Nanobody design against NrdH-redoxin

The target was NrdH-redoxin, a small redox protein from the FCB group of bacteria; the sequence used may be one domain of it. The site took in a strand and its adjoining loops, along with parts of nearby helices. Everything said here about structures and binding comes from computation, not measurement.

Target sequence: MKKVTIYSKPDCHLCDIAKERVLNVQKRVPFELEMVDIRGTQVLFDRYCEKIPVVAIDEQEIFVYRVSEKVLEKKLQE

Starting nanobody: QVQLVESGGGLVQAGGSLRLSCAASGSIGKILFMGWYRQAPGKQRELVAVISSRGRIRYADSVEGRSTISSDNAKNTVYLQLSSLKPEDTAVYYCNAQVLGRRLPGLILDYWGQGTQVTVSS

The two are predicted to dock like this:
């Protein structure tokens, strides 16, 4: 089963939209969902502070800023 | 499509220096990050240094203080100056670029160069 990770932080409108779209896909395609707050470590902050939200599948970063539900669903079935 | 061309690798004695270059060409969209990774025989590929389009820099602990990454955004080129080289720095060094795709909203495209060998002799 694939794992989808969303790198985000509070007070991030694009992050909220990305989460909604990922959850919509989860209604149709099974996967594990992990939410990661980039403020948790300096390594995460340095990597993601200029590019959030990021959506990854099995640790491969696929989207930044915006998420296409159609493309995410397609990527999960590959 | 984006091509990455590395140059500047070679054989150098311990304590020496090398300057690696990576030029991006082709249908370049918005570059988010450019940087350098390395892979020694039998080891996993590891980060060396990365620079964002806004100039934020991150170094791996193993090279901090001995390396400098810089960019020439007008030429879509990133440079890695390696100094005080040790035999442990021997590896194939790969240029990486993360680019925001033009056709699909938010899609990240990762491009990799073919690699340039750095060999540090005792």
């Amino acid at each position: 089963m694939k794992k989808v990770t969303i790198y985000s932080k509070p007070d991030c409108h694009l992050c909220d939209i990305a989460k909604e779209r990922v959850l919509n896909v989860q209604k149709r395609v099974p996967f594990e969902l992990e939410m990661v707050d980039i403020r948790g470590t300096q390594v995460l902050f340095d990597r993601y502070c200029e590019k959030i939200p990021v959506v990854a599948i099995d640790e491969q970063e696929i989207f930044v800023y915006r998420v296409s539900e159609k493309v995410l669903e397609k990527k999960l079935q590959e | 499509q984006v091509q990455l061309v590395e140059s500047g690798g070679g054989l150098v004695q311990a304590g020496g220096s090398l300057r690696l270059s990576c030029a991006a060409s082709g249908s370049i969209g918005k570059i988010l990050f450019m940087g350098w990774y390395r892979q020694a025989p039998g080891k996993q590929r590891e980060l060396v240094a990365v620079i964002s389009s806004r100039g934020r820099i991150r170094y791996a602990d193993s090279v901090e203080g001995r390396s400098t990454i810089s960019s020439d955004n007008a030429k879509n080129t990133v440079y890695l100056q390696l100094s005080s080289l040790k035999p442990e720095d021997t590896a194939v060094y790969y240029c990486n670029a993360q680019v925001l795709g033009r056709r699909l909203p938010g899609l990240i495209l990762d491009y990799w160069g073919q690699g340039t060998q750095v060999t540090v002799s005792s």

Numbering is sequential along each chain and follows no antibody scheme. On the target, the strand ran from E61 to V64 and continued through loop residues Y65 to S68 toward helical V71. A charged patch comprised D46, R47, E50 and K51. The starting nanobody laid CDR3 along that strand, with G106 and I108 making backbone hydrogen bonds to target V64 and I62, while CDR2 gathered around target E50. Each step edited the nanobody and was compared with the incumbent, the best design up to that point.

The first step, F33→L in CDR1, improved predicted binding, and the variant became the incumbent. Leucine rested against target K51 as phenylalanine had, so the aromatic ring appeared dispensable. Binder R58 also gained a salt bridge with target D46, suggesting that the smaller side chain let the neighbouring CDR2 settle differently.

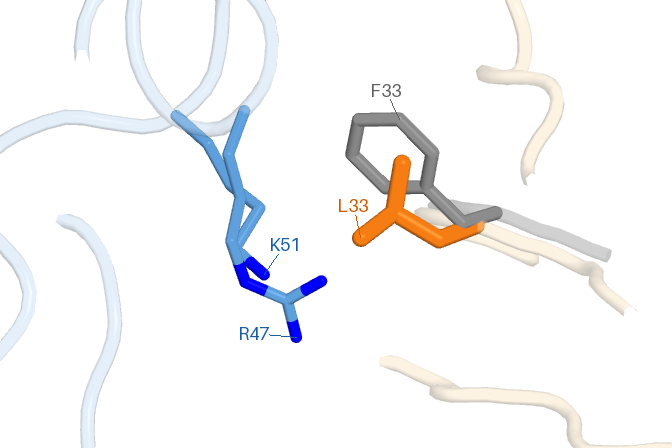
F33→L beside target R47 and K51, with the old side chain in gray, the new one in orange and target residues in blue. These views use one predicted model apiece and draw its polar contacts as dashes; the text follows the consensus of the predictions, so the two can differ.

With Q98→D + I108→R, both in CDR3, predicted affinity was far lower, and the pair was dropped. Q98 had hydrogen-bonded to target K51 and E61, and I108 had covered the target strand from E61 to V64. The variant could not be placed reliably, so there were no new contacts to show which added charge was the problem.

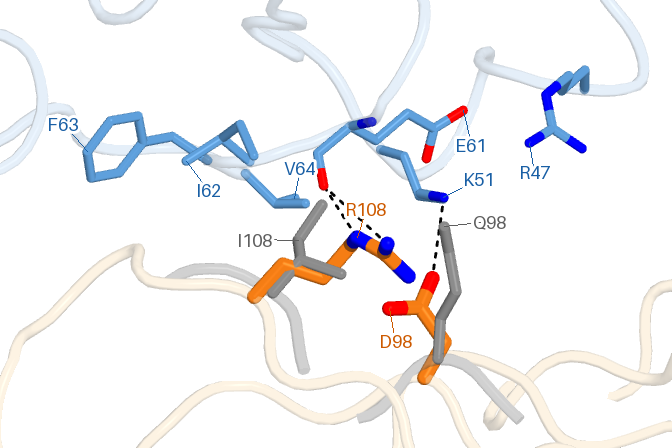
Q98→D + I108→R with target R47, K51 and E61 to V64.

The CDR3 edits P105→I + L107→I made the nanobody much less likely to bind, by the model. P105 had leaned on target R66, while L107 only grazed target I62, F63 and K75. No dependable complex emerged. Both edits put a branch close to the backbone on either side of G106, which may have disturbed its pairing with the target.

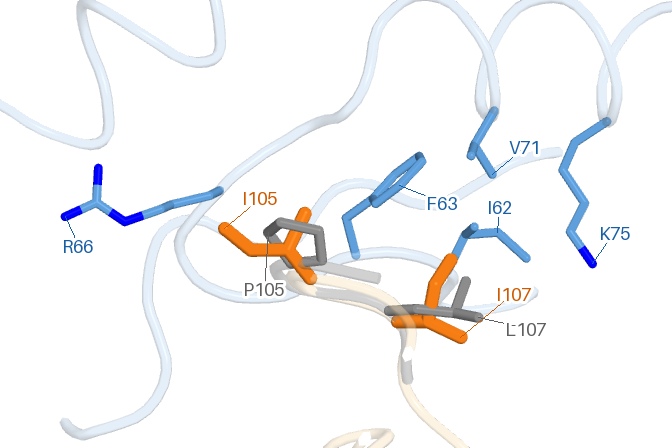
P105→I + L107→I with target I62, F63, R66, V71 and K75.

Next came L33→Q + G106→D, for which predicted binding was weaker. Glutamine made only faint contact with target K51, though D106 kept the backbone hydrogen bond to target V64. Elsewhere, binder R58 lost its salt bridge with target D46 and moved against the like-charged target R47, and binder D110 lost a hydrogen bond to target Q60. These shifts could have come from either edit, and neither was retained.

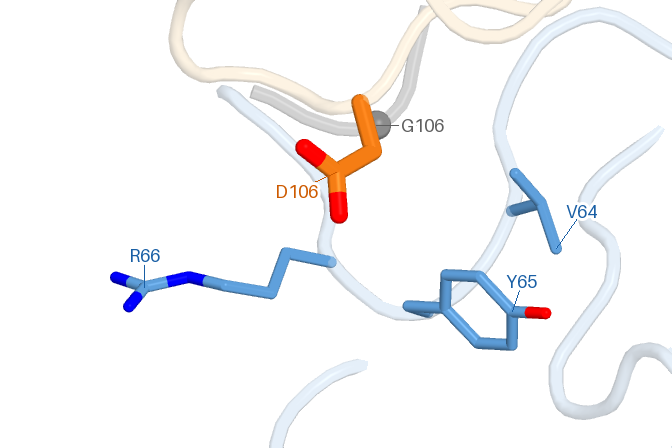
G106→D with target V64, Y65 and R66.

Q98→D + L107→Y was predicted to be severely damaging. The edits replaced the glutamine bridging target K51 and E61 and enlarged the leucine near target F63, and the resulting binding mode was uncertain. A second failure with D98 cast suspicion on that short acid near target E61, although the tyrosine could also have contributed.

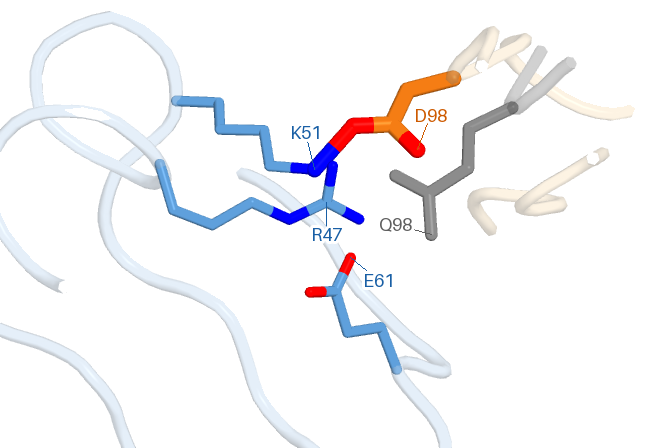
Q98→D with target R47, K51 and E61.

For R56→N + P105→V, predicted binding was sharply reduced. In CDR2, R56 had formed salt bridges with target D46 and E50 and lain against target C49; asparagine has neither the charge nor the reach for that role. Valine meanwhile replaced the proline beside target R66. With no trustworthy structure, the two effects could not be separated, and the L33 design remained the incumbent.

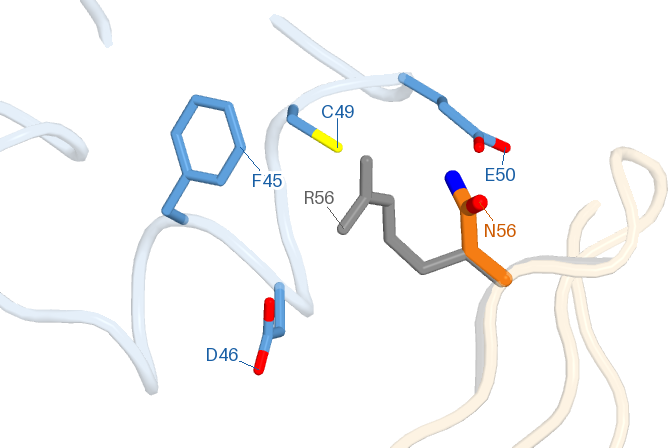
R56→N, overlaid on the incumbent's pose, with target F45, D46, C49 and E50.

L104→A + I108→R gave higher predicted affinity and was carried forward. Alanine gave up most of the leucine's contact with target V71. R108 preserved the backbone pairing with target I62 and the contact with target V64, while adding a salt bridge to target E61 and a hydrogen bond to its backbone. Binder L32 also came against target V64, as L33 eased away from target K51. Arginine seemed well suited to a spot with both hydrophobic surface and an acid, and its acceptance here pointed further toward D98 as the earlier liability.

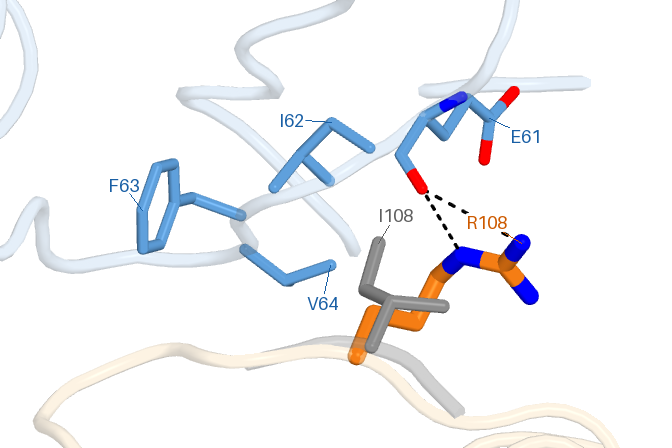
I108→R with target E61, I62, F63 and V64.

Predicted binding was stronger again after L33→Q + R102→S, which produced the next incumbent. Position 33 only brushed target K51 before and after, and CDR3 position 102 had no lasting target contact in either form, so the contacts did not explain the gain. Q33 was evidently acceptable in this background, hinting that G106→D had been the more costly half of its earlier pairing.

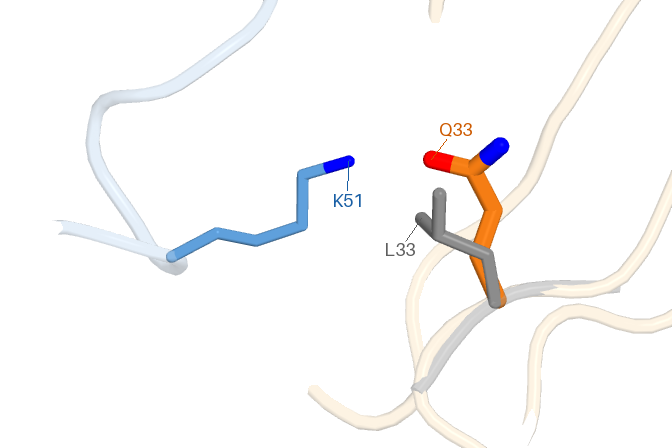
L33→Q with target K51.

The step G106→S + L107→H left predicted affinity much lower and was discarded. G106 had paired with the backbone of target V64, and L107 had sat lightly over target I62, F63, V71 and K75. The model found no convincing arrangement for the variant. A side chain at 106 might have strained the loop, or histidine might have been too polar for the largely hydrophobic surface.

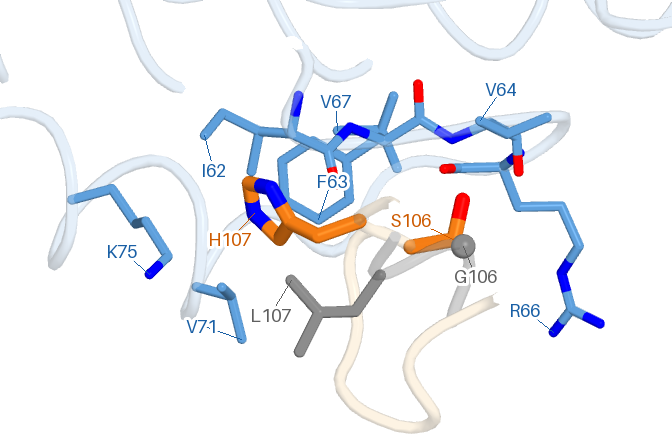
G106→S + L107→H, overlaid on the incumbent's pose, with target I62, F63, V64, R66, V67, V71 and K75.

R54→D + R58→Y + P105→Y + L107→I also reduced predicted binding heavily. In CDR2, R54 had lain against target E50, where an aspartate would face its own charge, and R58 against target D46 and R47. In CDR3, P105 had touched target R66 and S68, and L107 again became branched near the backbone. The complex was too uncertain to apportion the loss.

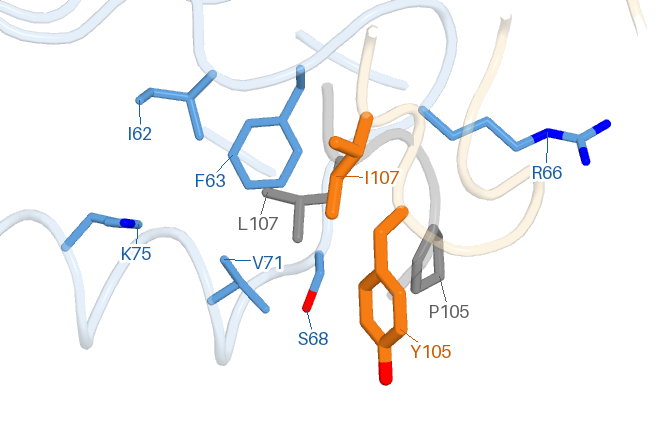
P105→Y + L107→I with target I62, F63, R66, S68, V71 and K75.

On its own, L107→V was predicted to be highly damaging. The leucine's contacts with target I62, F63, V71 and K75 had all been light, yet with valine the nanobody no longer had a well-defined position. This step isolated 107 as sensitive. Valine is shorter and branches at the beta carbon; since isoleucine shares that branching and had appeared only in failed variants, shape probably mattered as well as hydrophobicity.

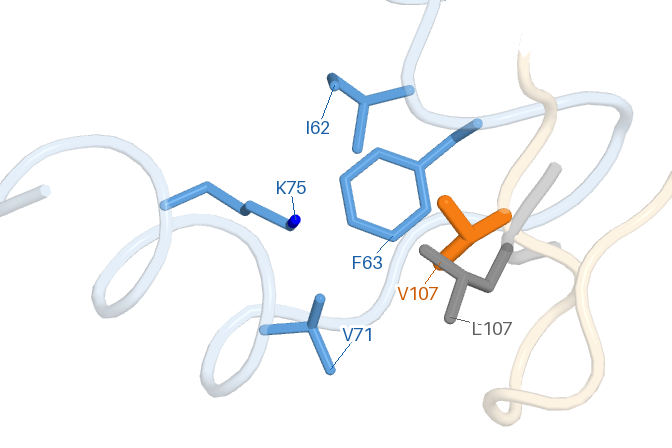
L107→V with target I62, F63, V71 and K75.

By the model, K30→R + G101→I + A104→E + P105→E made the nanobody more likely to bind, and all four edits were kept. E104 made a backbone hydrogen bond to target R66. E105 paired backbone to backbone with target S68 and lay against target S68 and V71. In CDR1, R30 just reached target Y65, while I101 in CDR3 stayed off the target. The longer run of hydrogen bonds was a plausible source of the gain, as proline has no amide hydrogen to donate. Merely removing proline was no guarantee, given the failed variants with isoleucine, valine and tyrosine there.

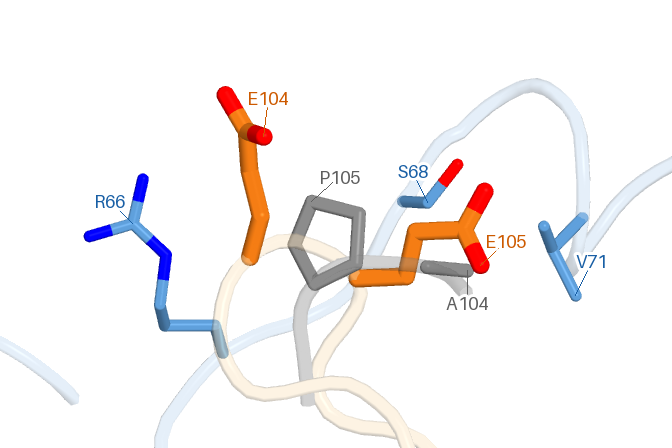
A104→E + P105→E with target R66, S68 and V71.

After L32→W + R103→L, predicted binding was far weaker, and the incumbent stood. L32 had fitted against target V64, whereas R103 in CDR3 had only skimmed target R66. Tryptophan may have been too bulky beside the paired strand, but there was no reliable structure to confirm this or to clear the other edit.

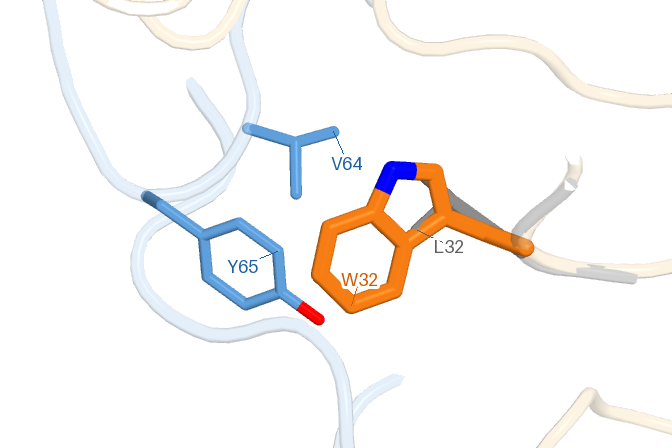
L32→W, overlaid on the incumbent's pose, with target V64 and Y65.

Q98→E + L109→Y was predicted to be advantageous and became the incumbent. E98 lay along target K51 and turned the former hydrogen bond into a salt bridge, despite the like charge of nearby target E61. Like the leucine before it, Y109 in CDR3 made no persistent target contact. There were apparent costs: binder R56 lost its salt bridge to target E50, binder E105 left target V71, and binder R103 and R108 came near the positive target R66 and K51, respectively. The new ion pair was the most visible benefit, though it was never tested alone.

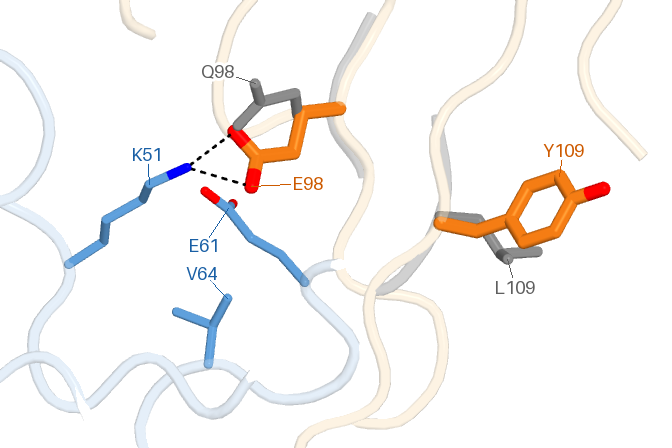
Q98→E + L109→Y with target K51, E61 and V64.

Predicted affinity was lower for E105→A + L107→Y, and the pair was set aside. Alanine kept the backbone bond to target S68 but lost the glutamate's close fit against that residue. L107, by now seated on target F63 and V71, gave way to a tyrosine that lay against target I62 and K75 and hydrogen-bonded to the latter. That polar contact apparently did not repay the lost packing.

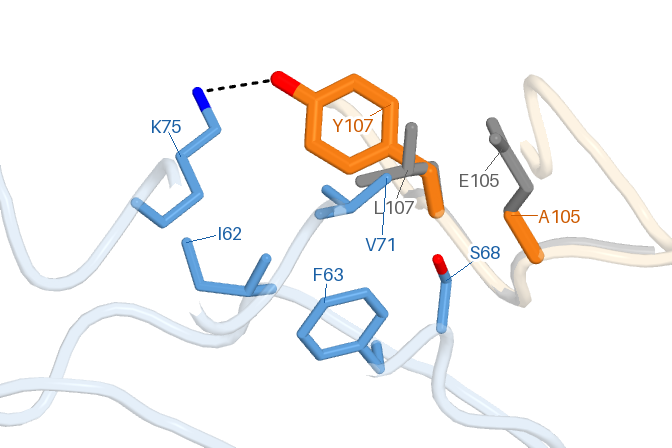
E105→A + L107→Y with target I62, F63, S68, V71 and K75.

The conservative edits E98→D + R108→K reduced predicted binding too. The salt bridges to target K51 and E61 both survived, but the shorter D98 no longer lay along target K51, and K108 lacked the arginine's hydrogen bond to the backbone of target E61. Matching the charges therefore seemed insufficient, and the incumbent kept E98 and R108.

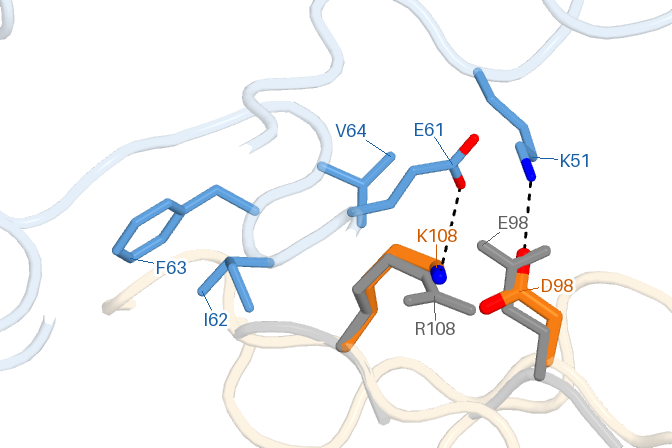
E98→D + R108→K with target K51 and E61 to V64.

With the CDR3 edits L100→V + R103→S + L107→K + R108→K, predicted binding became much weaker. Position 100 shifted from target Y65 to V64, and S103 had no stable target contact. K107 left target F63 and put a positive charge near target K75, while K108 again missed the bond to the backbone of target E61. Binder E105 also lost its backbone pairing with target S68. Relief of the like-charge contact with target R66 and a restored salt bridge from binder R56 to target E50 evidently did not compensate, and the edits were dropped.

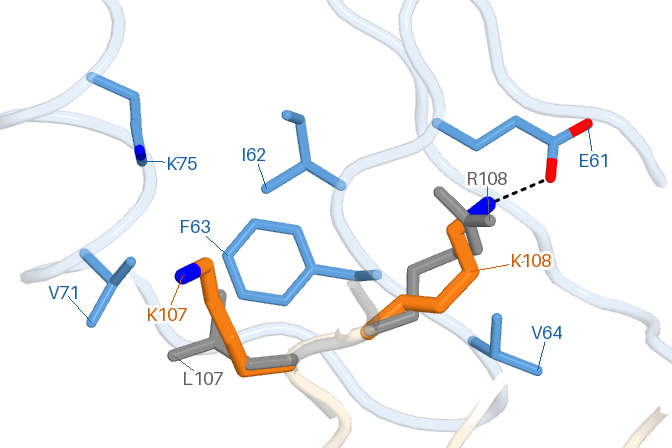
L107→K + R108→K with target E61 to V64, V71 and K75.

In CDR2, R56→V + R58→I lowered predicted affinity greatly. V56 still touched target E50 and I58 touched target D46, but the salt bridge from 56 to target D46 was gone, as were the contacts with target C49 and R47. Binder L32 also lost hold of target V64. Short hydrophobic side chains seemed a poor match for this charged patch, even though they ended the like-charge pairing with target R47.

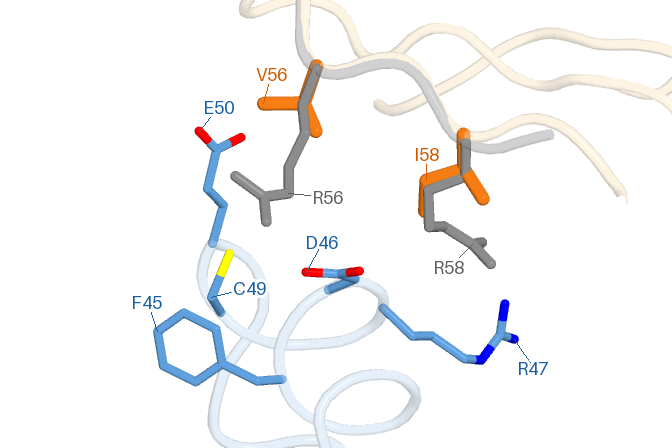
R56→V + R58→I with target F45, D46, R47, C49 and E50.

R58→K + G106→A was predicted to be very damaging and was not adopted. R58 had lain over target D46 and R47, and G106 had bonded to the backbone of target V64; the variant could not be positioned with any certainty. Every replacement of G106 had now appeared in a losing design, consistent with a preference for glycine, though each came with another edit.

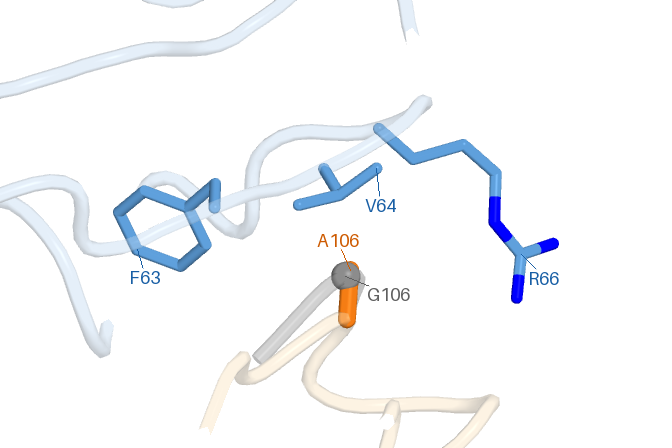
G106→A with target F63, V64 and R66.

The best design overall was the incumbent established by Q98→E + L109→Y. Its interface was predicted with confidence, and its predicted binding was far stronger than at the start. Relative to the starting nanobody, it carried K30→R + F33→Q + Q98→E + G101→I + R102→S + L104→E + P105→E + I108→R + L109→Y.

Final nanobody: QVQLVESGGGLVQAGGSLRLSCAASGSIGRILQMGWYRQAPGKQRELVAVISSRGRIRYADSVEGRSTISSDNAKNTVYLQLSSLKPEDTAVYYCNAEVLISREEGLRYDYWGQGTQVTVSS

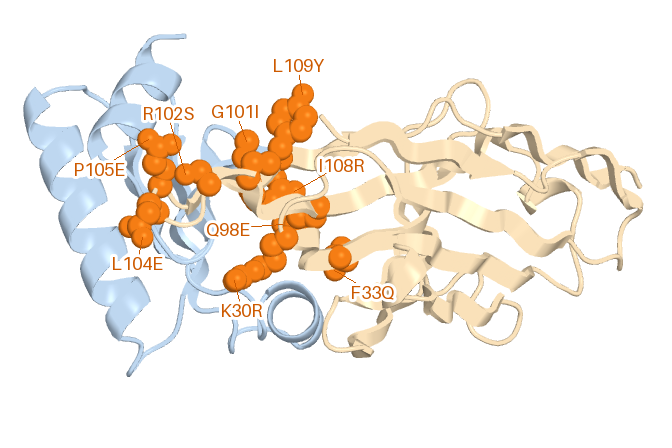
The final complex, with the target in pale blue, the nanobody in pale orange and side chains that differ from the start as orange spheres.

Taken together, the predictions favored a CDR3 running along the target's backbone, with binder positions 108, 106 and 105 hydrogen-bonded to target I62, V64 and S68. They favored arginine at 108 for target E61, leucine at 107 over target F63 and V71, glycine at 106 and glutamate at 105. Glutamate at 98 had the length to both pair with and lie along target K51. Around this core, the favored design placed L32 and L100 against target V64 and Y65, and presented S52, R54, R56 and R58 to the charged patch, with S52 bonded to target E50 and R56 to target D46.

The predictions most clearly disfavored valine at 107, the only losing edit tested alone. From combined edits, they also argued against other replacements at 107, any side chain tried at 106, aspartate at 98, lysine at 108, tryptophan at 32 and loss of the CDR2 arginines.